# Editing an antibody Fv against ThiS

Target, the bacterial sulfur carrier protein ThiS: MQIVVNAEQLQLEKEMTLEAFIREKGINPLTIAIEYNYTIVKKEVWSTITLCEGDNLEIVTFVGGGK

Starting Fv: VH: QVQLPESGPRLVKPSETLSLTCSVSGESIETTLATWTWIRQHPGKGLEWIGNINIIEQTHYSPSLKTRLTISIDTSKNQFYLRLNSATAADTAVYYCARILVGKEGYKAVNLGMDVWGQGTTVTVSS VL: DIVMTQSPLSLPVTPGEPASISCRSSQSLLDSKGNNYLDWYLQKPGQSPQLLIYLASNRASGVPDRFSGSGSGTYFTLKISRVEAEDVGVYYCMQSFEYPYTFGQGTKVEIK

A model of the two together, with the target as the first chain:
């Protein structure tokens, strides 16, 4: 299936939750904000969201300052 | 037109808590990719960054104020707050709220400057 | 803490002439992607500060093209190609490379 992440298409080989996707990307979940289909979704609900064909994600990492 | 009016008591007694509100209008804090910031300016002096908060509620504080400072956000009221405990005369200043606009580079947040400022509110700490 | 040092602290100008303000940081403001986390702000008399330049060289929306920023690492310059009377006020550089964010002392630009 294909999803869009930060305006780039990405192929997923299997169904997974948003939580699992973030874990596989190796991103610290405490440092990011996510828009799932144009709505900010809090970390507490990521495990309940199953990524589907054509889903749109905008992921932003807040790492403090310019570093 | 995004606006960031500051509000709160203009006179605070020493040892009491200085409390200010920044009311965001023209956009939603919940949906805006930004960092919400407090800046102050002592009489006749330059600008001092005092702290900020982002939409994932990470906070950062000036080390000189850290032990007395709390910045918080209430997305349902579209407001963010400054609370400075144990006020002294040295806390007399004009207080500004400001928005740091955030862009993206790949997955990384990038600060694009404090592009919107409130009008400022003068707080005097005096007996 | 990163110390920001502006020069000059007072800058009398004649309208129509160029003006230049420098800002030095005690540490490099350059990240691995080539961004310099240096902003310029103007505080006109009796007003809140306003953003002029972000990331060292980008003009903020609505800022006239007579304003330009340049520099990298530890040394930055704000230039006004032809000063206008409305450009008077105090100019501040600020770094957002690391917490705490810090401002320069300000440069007061006034008509001589």
């Amino acid at each position: 299936m294909q999803i869009v992440v930060n305006a780039e298409q990405l192929q997923l080989e299997k169904e997974m939750t948003l939580e699992a996707f973030i874990r596989e990307k190796g991103i610290n979940p405490l440092t990011i904000a996510i828009e799932y289909n144009y709505t900010i979704v809090k970390k507490e609900v990521w495990s309940t969201i199953t990524l589907c064909e054509g889903d749109n994600l905008e992921i932003v990492t807040f790492v403090g300052g310019g570093k | 037109q995004v606006q960031l009016p500051e509000s709160g008591p203009r006179l605070v007694k020493p040892s009491e808590t200085l409390s200010l509100t920044c009311s965001v209008s023209g956009e939603s804090i919940e949906t805006t990719l930004a960092t919400w910031t407090w800046i102050r300016q002592h009489p006749g002096k330059g600008l001092e960054w005092i702290g900020n908060i982002n939409i994932i509620e990470q906070t950062h504080y000036s080390p000189s104020l850290k032990t007395r400072l709390t910045i918080s956000i209430d997305t349902s009221k579209n407001q963010f707050y400054l609370r400075l405990n144990s006020a002294t005369a040295a806390d007399t200043a004009v207080y500004y709220c400001a928005r740091i606009l955030v862009g993206k580079e790949g997955y990384k947040a990038v600060n694009l400057g404090m592009d919107v400022w409130g009008q400022g509110t003068t707080v005097t700490v005096s007996s | 803490d990163i110390v920001m040092t502006q020069s000059p602290l007072s800058l009398p100008v004649t309208p129509g002439e160029p003006a230049s303000i420098s800002c030095r940081s005690s540490q490099s403001l350059l990240d691995s992607k080539g961004n310099n986390y240096l902003d310029w702000y103007l505080q006109k008399p009796g007003q809140s500060p306003q953003l002029l330049i972000y990331l060292a060289s980008n003009r903020a929306s609505g800022v006239p093209d007579r304003f330009s920023g340049s520099g990298s690492g530890t040394y930055f310059t704000l230039k006004i190609s032809r000063v206008e009377a409305e450009d008077v006020g105090v100019y501040y550089c600020m770094q957002s490379f690391e917490y705490p964010y810090t401002f320069g002392q300000g440069t007061k630009v006034e008509i001589k």

The site comprised the ThiS strand from Glu58 to Thr61, neighbouring residues such as Thr31 to Ala33, and the tail from Phe62 to Lys67. In the starting model, VH surrounded Phe62 and paired with the Thr61 backbone, while VL lay along the tail's glycines.

Every structure and outcome here came from computation, not from measurement. Binder residues are marked VH or VL and numbered sequentially along each chain; unmarked residues belong to ThiS. The template is the best design so far, initially the starting Fv.

## 1. VH N54F + V102I

In terms of predicted binding, VH N54F + V102I was a step backward from the template. VH Phe54 still packed on Phe62, but VH Ile102 lost the valine's contact with that ring. The space around Phe62 may have suited the smaller residues, though neither edit was tested alone.

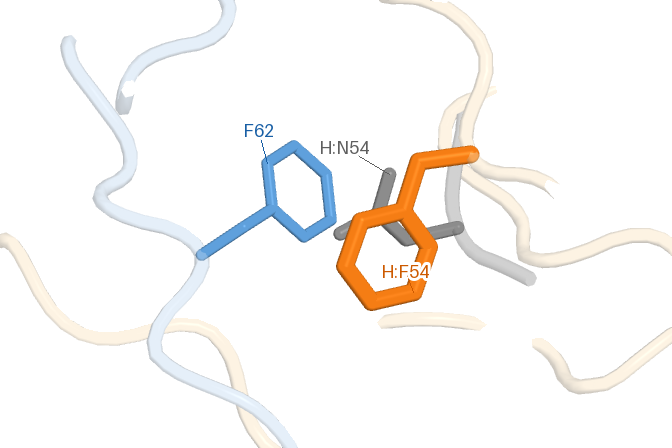
VH N54F beside Phe62, with the old side chain gray, the new one orange and the target blue. In every panel, a dashed line is a polar contact in that particular model; the description keeps to bonds found in a majority of the models.

## 2. VL Y37I + Y101G

Judged against the template, VL Y37I + Y101G left modelled binding unchanged. VL Ile37 only grazed Gly66, and VL Gly101 gave up the tyrosine's packing on Gly65. VL Tyr99 picked up Gly65, perhaps compensating.

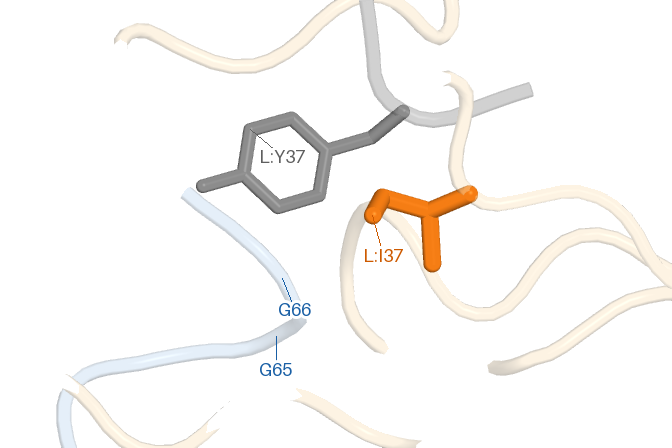
VL Y37I with Gly65 and Gly66.

## 3. VH N54F + K104G + K108G

The short prediction for VH N54F + K104G + K108G: likely much worse binding. No reliable pose emerged. VH Lys104 had formed a salt bridge with Glu58 and packed on Val60; VH Lys108 had packed on Val63 and hydrogen-bonded to the tail backbone. Glycines could supply none of this and may also have loosened CDR-H3.

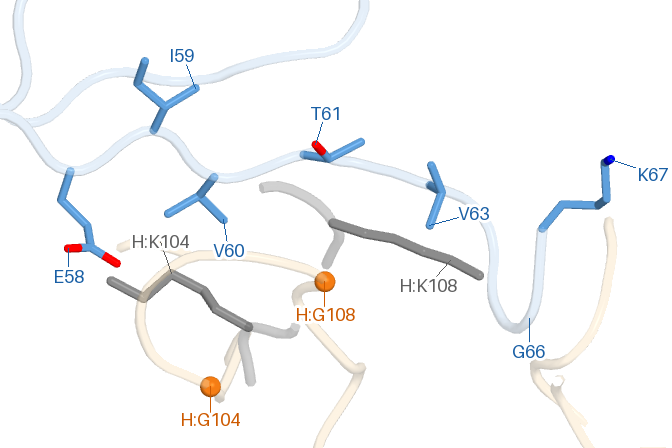
VH K104G + K108G with Glu58 to Thr61, Val63, Gly66 and Lys67.

## 4. VH T35V + I56E + V102F

For expected binding, VH T35V + I56E + V102F fell behind the template. VH Ile56 had covered Thr31, Ile32, Ala33 and Phe62. In a shifted pose, the glutamate instead met Lys42 and Lys43, suggesting that charge suited the original, largely nonpolar patch poorly. VH Phe102 kept the contact with Phe62, while VH Val35 made no lasting contact.

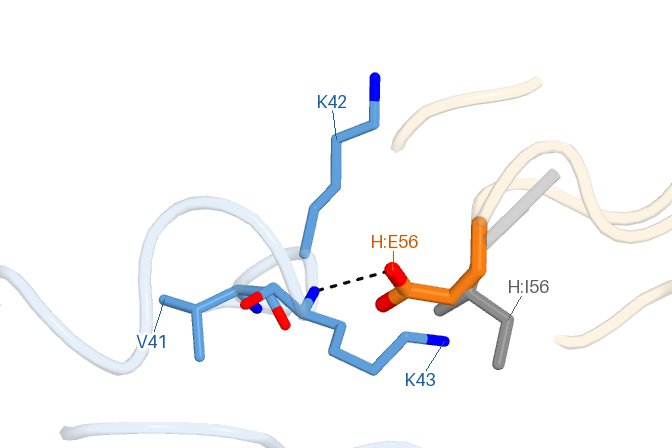
VH I56E with Val41, Lys42 and Lys43, the old binder laid onto the new pose.

## 5. VH I56L + VL F97W

Relative to the template, VH I56L + VL F97W made no real difference to computed binding. VH Leu56, similarly sized and nonpolar, covered the same patch as isoleucine. VL Trp97 stayed on Gly66 and Lys67 and added a backbone hydrogen bond to Lys67, while VH Lys108 lost its own bond there.

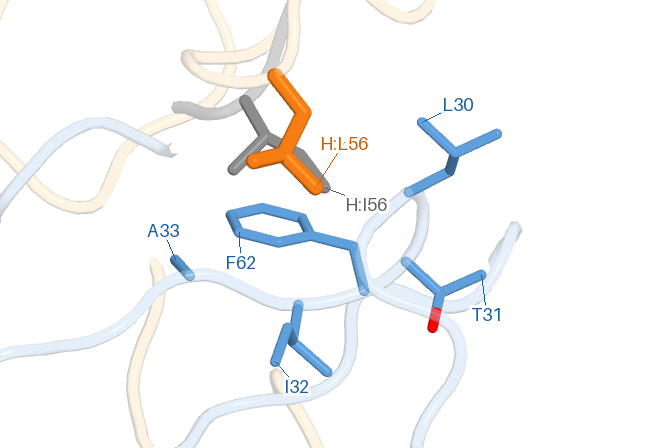
VH I56L with Leu30 to Ala33 and Phe62.

## 6. VH T31P + VL S96N

The forecast for VH T31P + VL S96N: likely no change in binding. VH position 31 only brushed Ile40 either way. VL Asn96 lost the serine's backbone hydrogen bond to Gly66, but VL Asp31 and VL Tyr37 gained packing on the tail, possibly offsetting this.

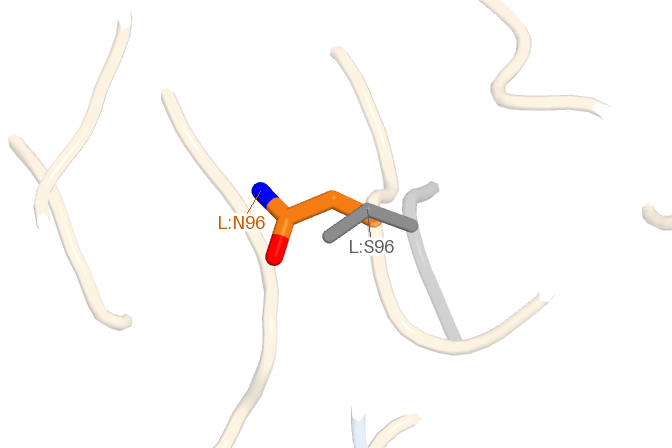
VL S96N, with no target residue near enough to draw.

## 7. VH A109L + VL Y101W

In modelled binding, VH A109L + VL Y101W was neither a gain nor a loss. VH Leu109 extended its packing from Phe62 to Val60 and Thr61 and added a backbone bond to Val63. However, VH Leu33 and VH Val102 left Phe62, as though displaced, and VL Trp101 lost the packing on Gly65.

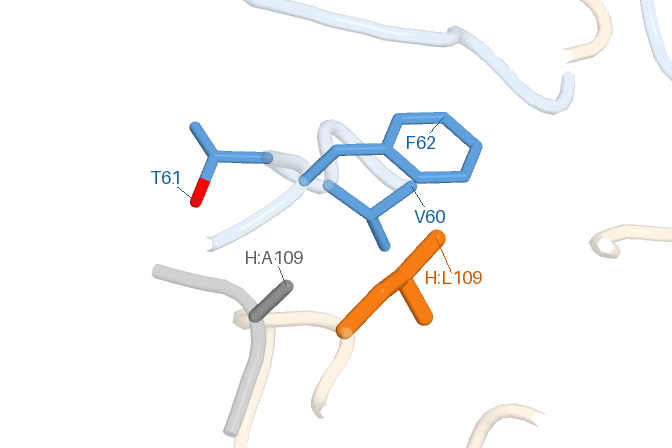
VH A109L with Val60, Thr61 and Phe62.

## 8. VH L33I + Y107F

Compared with the template, VH L33I + Y107F conferred no change in predicted binding. VH Ile33 kept Val60 and Phe62 and also reached Glu35. VH Phe107 packed on Val5 and Asn6 instead of Asn6 and Ile59 and retained the backbone pairing with Thr61, so the tyrosine hydroxyl appeared dispensable.

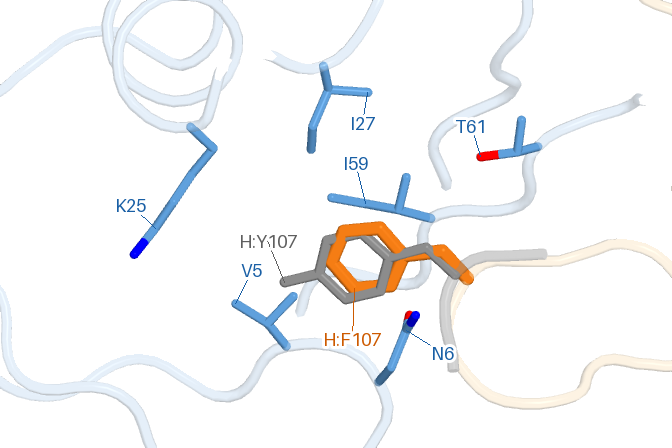
VH Y107F with Val5, Asn6, Ile59 and Thr61 among nearby target residues.

## 9. VH Q58M + VL F97T

The computed verdict on VH Q58M + VL F97T: likely unchanged binding. VH Met58 packed on Thr31 and Phe62, which glutamine had only skimmed. VL Thr97 lost the phenylalanine's hold on Gly66 and Lys67, and the salt bridge from VL Glu98 to Lys67 disappeared. Gain and loss may have cancelled.

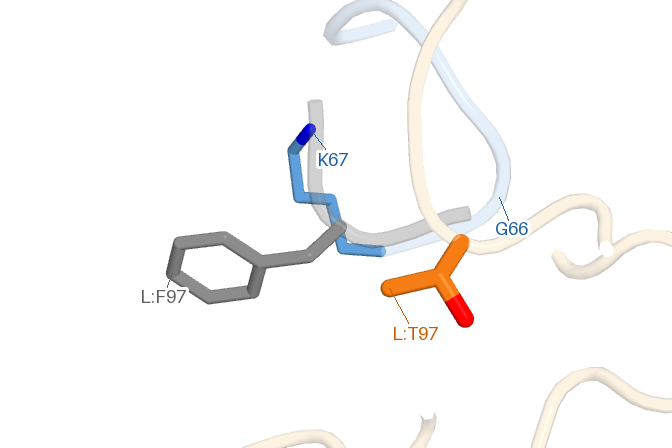
VL F97T with Gly66 and Lys67.

## 10. VH V102M + VL F97Y

As for expected binding, VH V102M + VL F97Y was level with the template. Flexible VH Met102 still packed on Phe62, and VL Tyr97 reproduced the phenylalanine's contacts with Gly66 and Lys67.

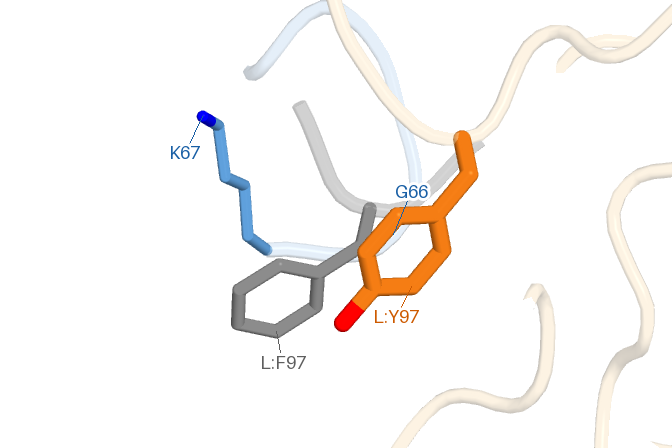
VL F97Y with Gly66 and Lys67.

## 11. VH A109S + VL Y37W

Judged against the template, VH A109S + VL Y37W improved predicted binding and became the new template. VH Ser109 kept the alanine's contacts and added hydrogen bonds to the backbone of Thr61 and Val63. VL Trp37 covered Gly65 as well as Gly66, and VL Tyr101 gained a hydrogen bond to Gly64, although VH Lys108 lost its bonds to the tail. A small hydroxyl and a broad ring both plausibly suited such exposed backbone; their contributions were not separated.

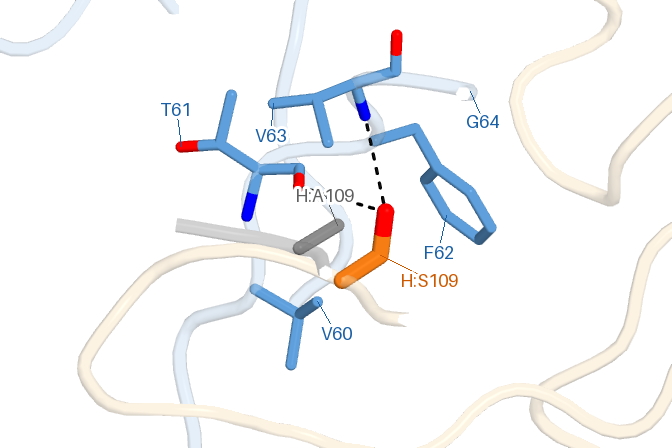
VH A109S with Val60 to Gly64.

## 12. VH Y107G + K108I

The short prediction for VH Y107G + K108I: likely better binding, so both edits were carried forward. VH Gly107 gave up packing on Asn6 and Ile59 but preserved the backbone pairing with Thr61. VH Ile108 packed on Val63, the lysine's only remaining partner. A nonpolar side chain may have matched that valine better, though the contacts alone did not explain the gain.

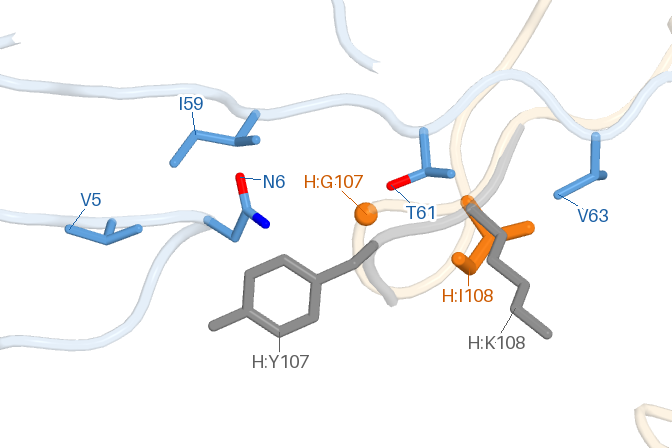
VH Y107G + K108I with Val5, Asn6, Ile59, Thr61 and Val63.

## 13. VL F97Y + Y99F

In computed binding, VL F97Y + Y99F neither gained nor lost ground. VL Tyr97 stayed on Gly66 and Lys67, and VL Phe99 on Gly64. The rings seemed to matter more than their hydroxyls.

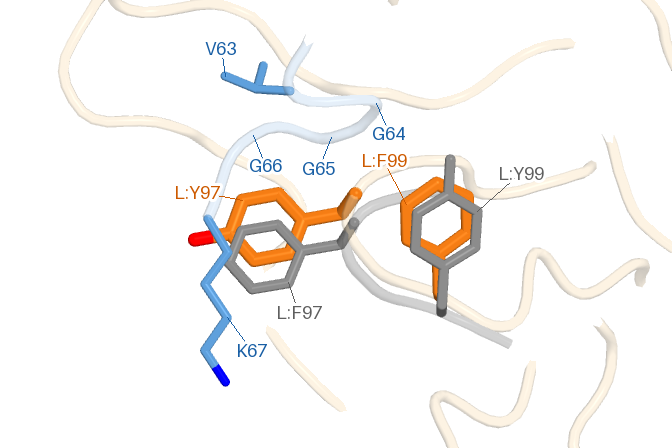
VL F97Y + Y99F with Val63 to Lys67.

## 14. VH T31S + Q58M + VL S96T

Set against the template, VH T31S + Q58M + VL S96T conferred improved modelled binding, and all three were kept. VH Met58 turned a glancing contact into packing on Phe62, while VH Ser31 and VL Thr96 remained peripheral. Extra nonpolar cover for Phe62 was a plausible cause, but the same methionine had brought no net gain with a different partner in round 9.

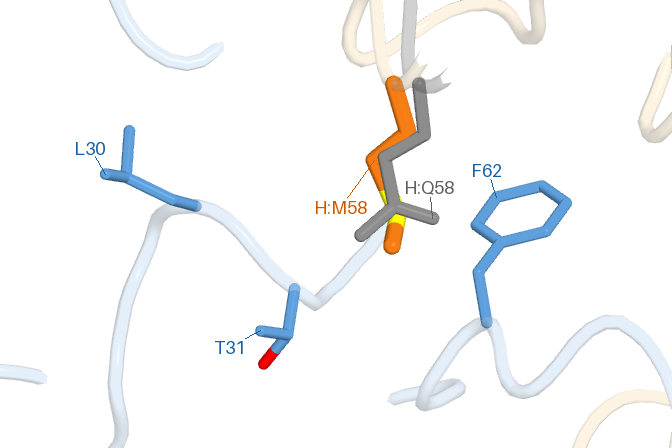
VH Q58M with Leu30, Thr31 and Phe62.

## 15. VH A34P + VL T96V

The forecast for VH A34P + VL T96V: likely much weaker binding. Neither position had more than brushed the target, yet VH Ile56 lost Thr31, VH Val102 lost Phe62, and a salt bridge from VH Glu30 to Lys42 broke. New CDR-H3 contacts with Val63 and Gly64 did not compensate. Proline may have distorted CDR-H1.

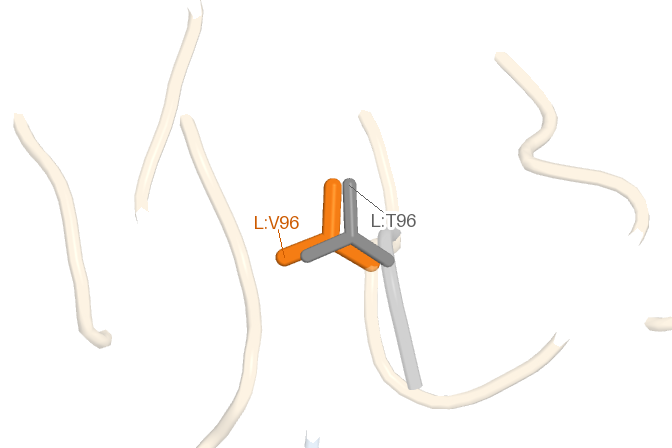
VL T96V, the old binder laid onto the new pose, with no target residue near enough to draw.

## 16. VH L33G + VL Y101V

In terms of predicted binding, VH L33G + VL Y101V was a large step backward. The model could not place the complex with confidence. The edits removed the leucine that packed on Phe62 and the tyrosine that packed on and hydrogen-bonded to Gly64, probably weakening both parts of the interface at once.

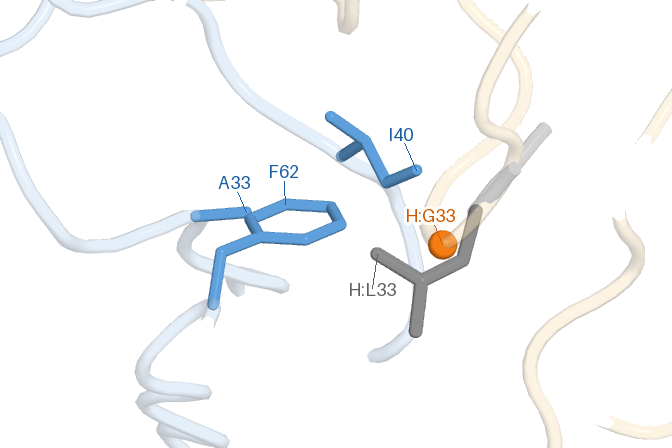
VH L33G with Ala33, Ile40 and Phe62, the variant laid onto the earlier pose.

## 17. VH K104L + VL W37F

Judged against the template, VH K104L + VL W37F greatly diminished expected binding. VH Leu104 kept Val60 but could not form the lysine's salt bridge, by then made with Glu35. VL Phe37 still covered Gly65 and Gly66. The lost charge was the more visible explanation, although the smaller ring may have contributed.

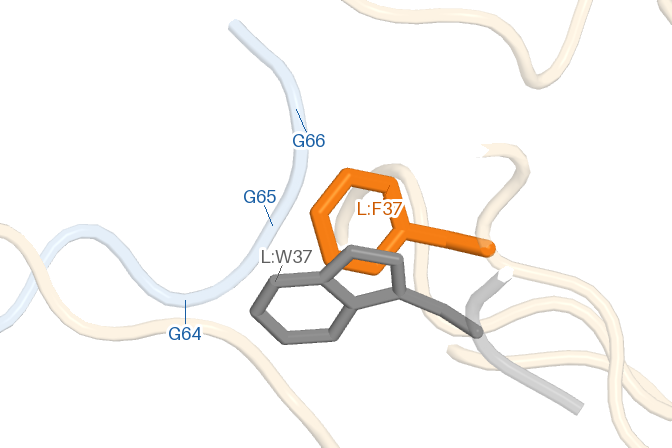
VL W37F with Gly64, Gly65 and Gly66.

## 18. VH T35S + VL T96R + Y101W

The computed verdict on VH T35S + VL T96R + Y101W: likely far worse binding. VH Ser35 and VL Arg96 stayed marginal, but VL Trp101 lost both the hydrogen bond and the packing on Gly64. VH Leu33 also left Phe62, and VH Gly107 lost its pairing with Thr61. Tryptophan had been tolerated in round 7, so the added arginine or the altered template may have mattered.

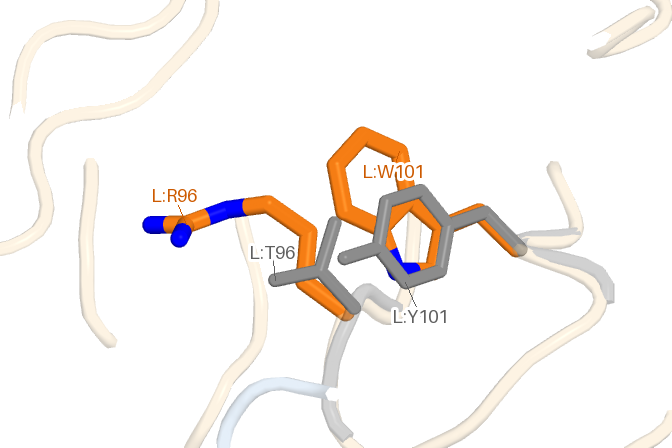
VL T96R + Y101W, the old binder laid onto the new pose, with no target residue near enough to draw.

## Final design

The best design came from round 14 and carried VH T31S + Q58M + Y107G + K108I + A109S and VL Y37W + S96T. Its predicted binding was far better than that of the starting Fv, with moderate confidence in the interface.

Final Fv: VH: QVQLPESGPRLVKPSETLSLTCSVSGESIESTLATWTWIRQHPGKGLEWIGNINIIEMTHYSPSLKTRLTISIDTSKNQFYLRLNSATAADTAVYYCARILVGKEGGISVNLGMDVWGQGTTVTVSS VL: DIVMTQSPLSLPVTPGEPASISCRSSQSLLDSKGNNWLDWYLQKPGQSPQLLIYLASNRASGVPDRFSGSGSGTYFTLKISRVEAEDVGVYYCMQTFEYPYTFGQGTKVEIK

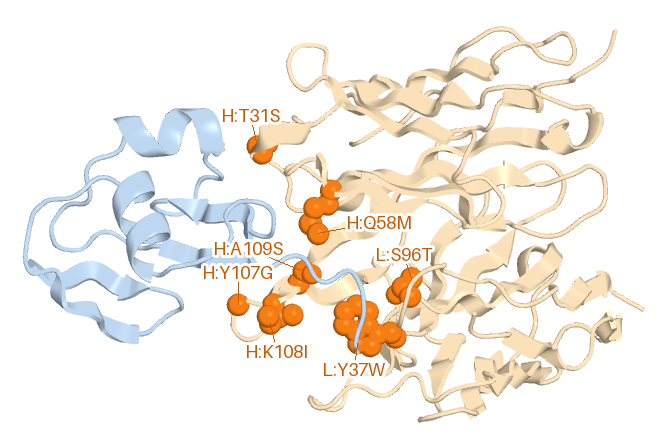
The final complex, with ThiS pale blue, the Fv pale orange and side chains that differ from the start as orange spheres.

## What ThiS wanted from a binder

The predictions favored enclosing Phe62 with VH Leu33, Asn54, Ile56, Met58 and Val102, mostly medium-sized nonpolar side chains. Along the target backbone, they favored glycine at VH 107 and a small hydrogen-bonding serine at VH 109, with isoleucine at VH 108 against Val63. The favored designs all kept a lysine at VH 104 facing an acidic residue.

On the glycine-rich tail, the models favored aromatic cover: tryptophan at VL 37, phenylalanine or tyrosine at VL 97 and 99, and tyrosine at VL 101 to bond with Gly64.

Changes to avoid, each seen only in combination, included removing VH Lys104, glycine at VH 33, proline at VH 34, phenylalanine at VH 54, glutamate at VH 56, arginine at VL 96, and replacing VL Tyr101 once its hydrogen bond had formed.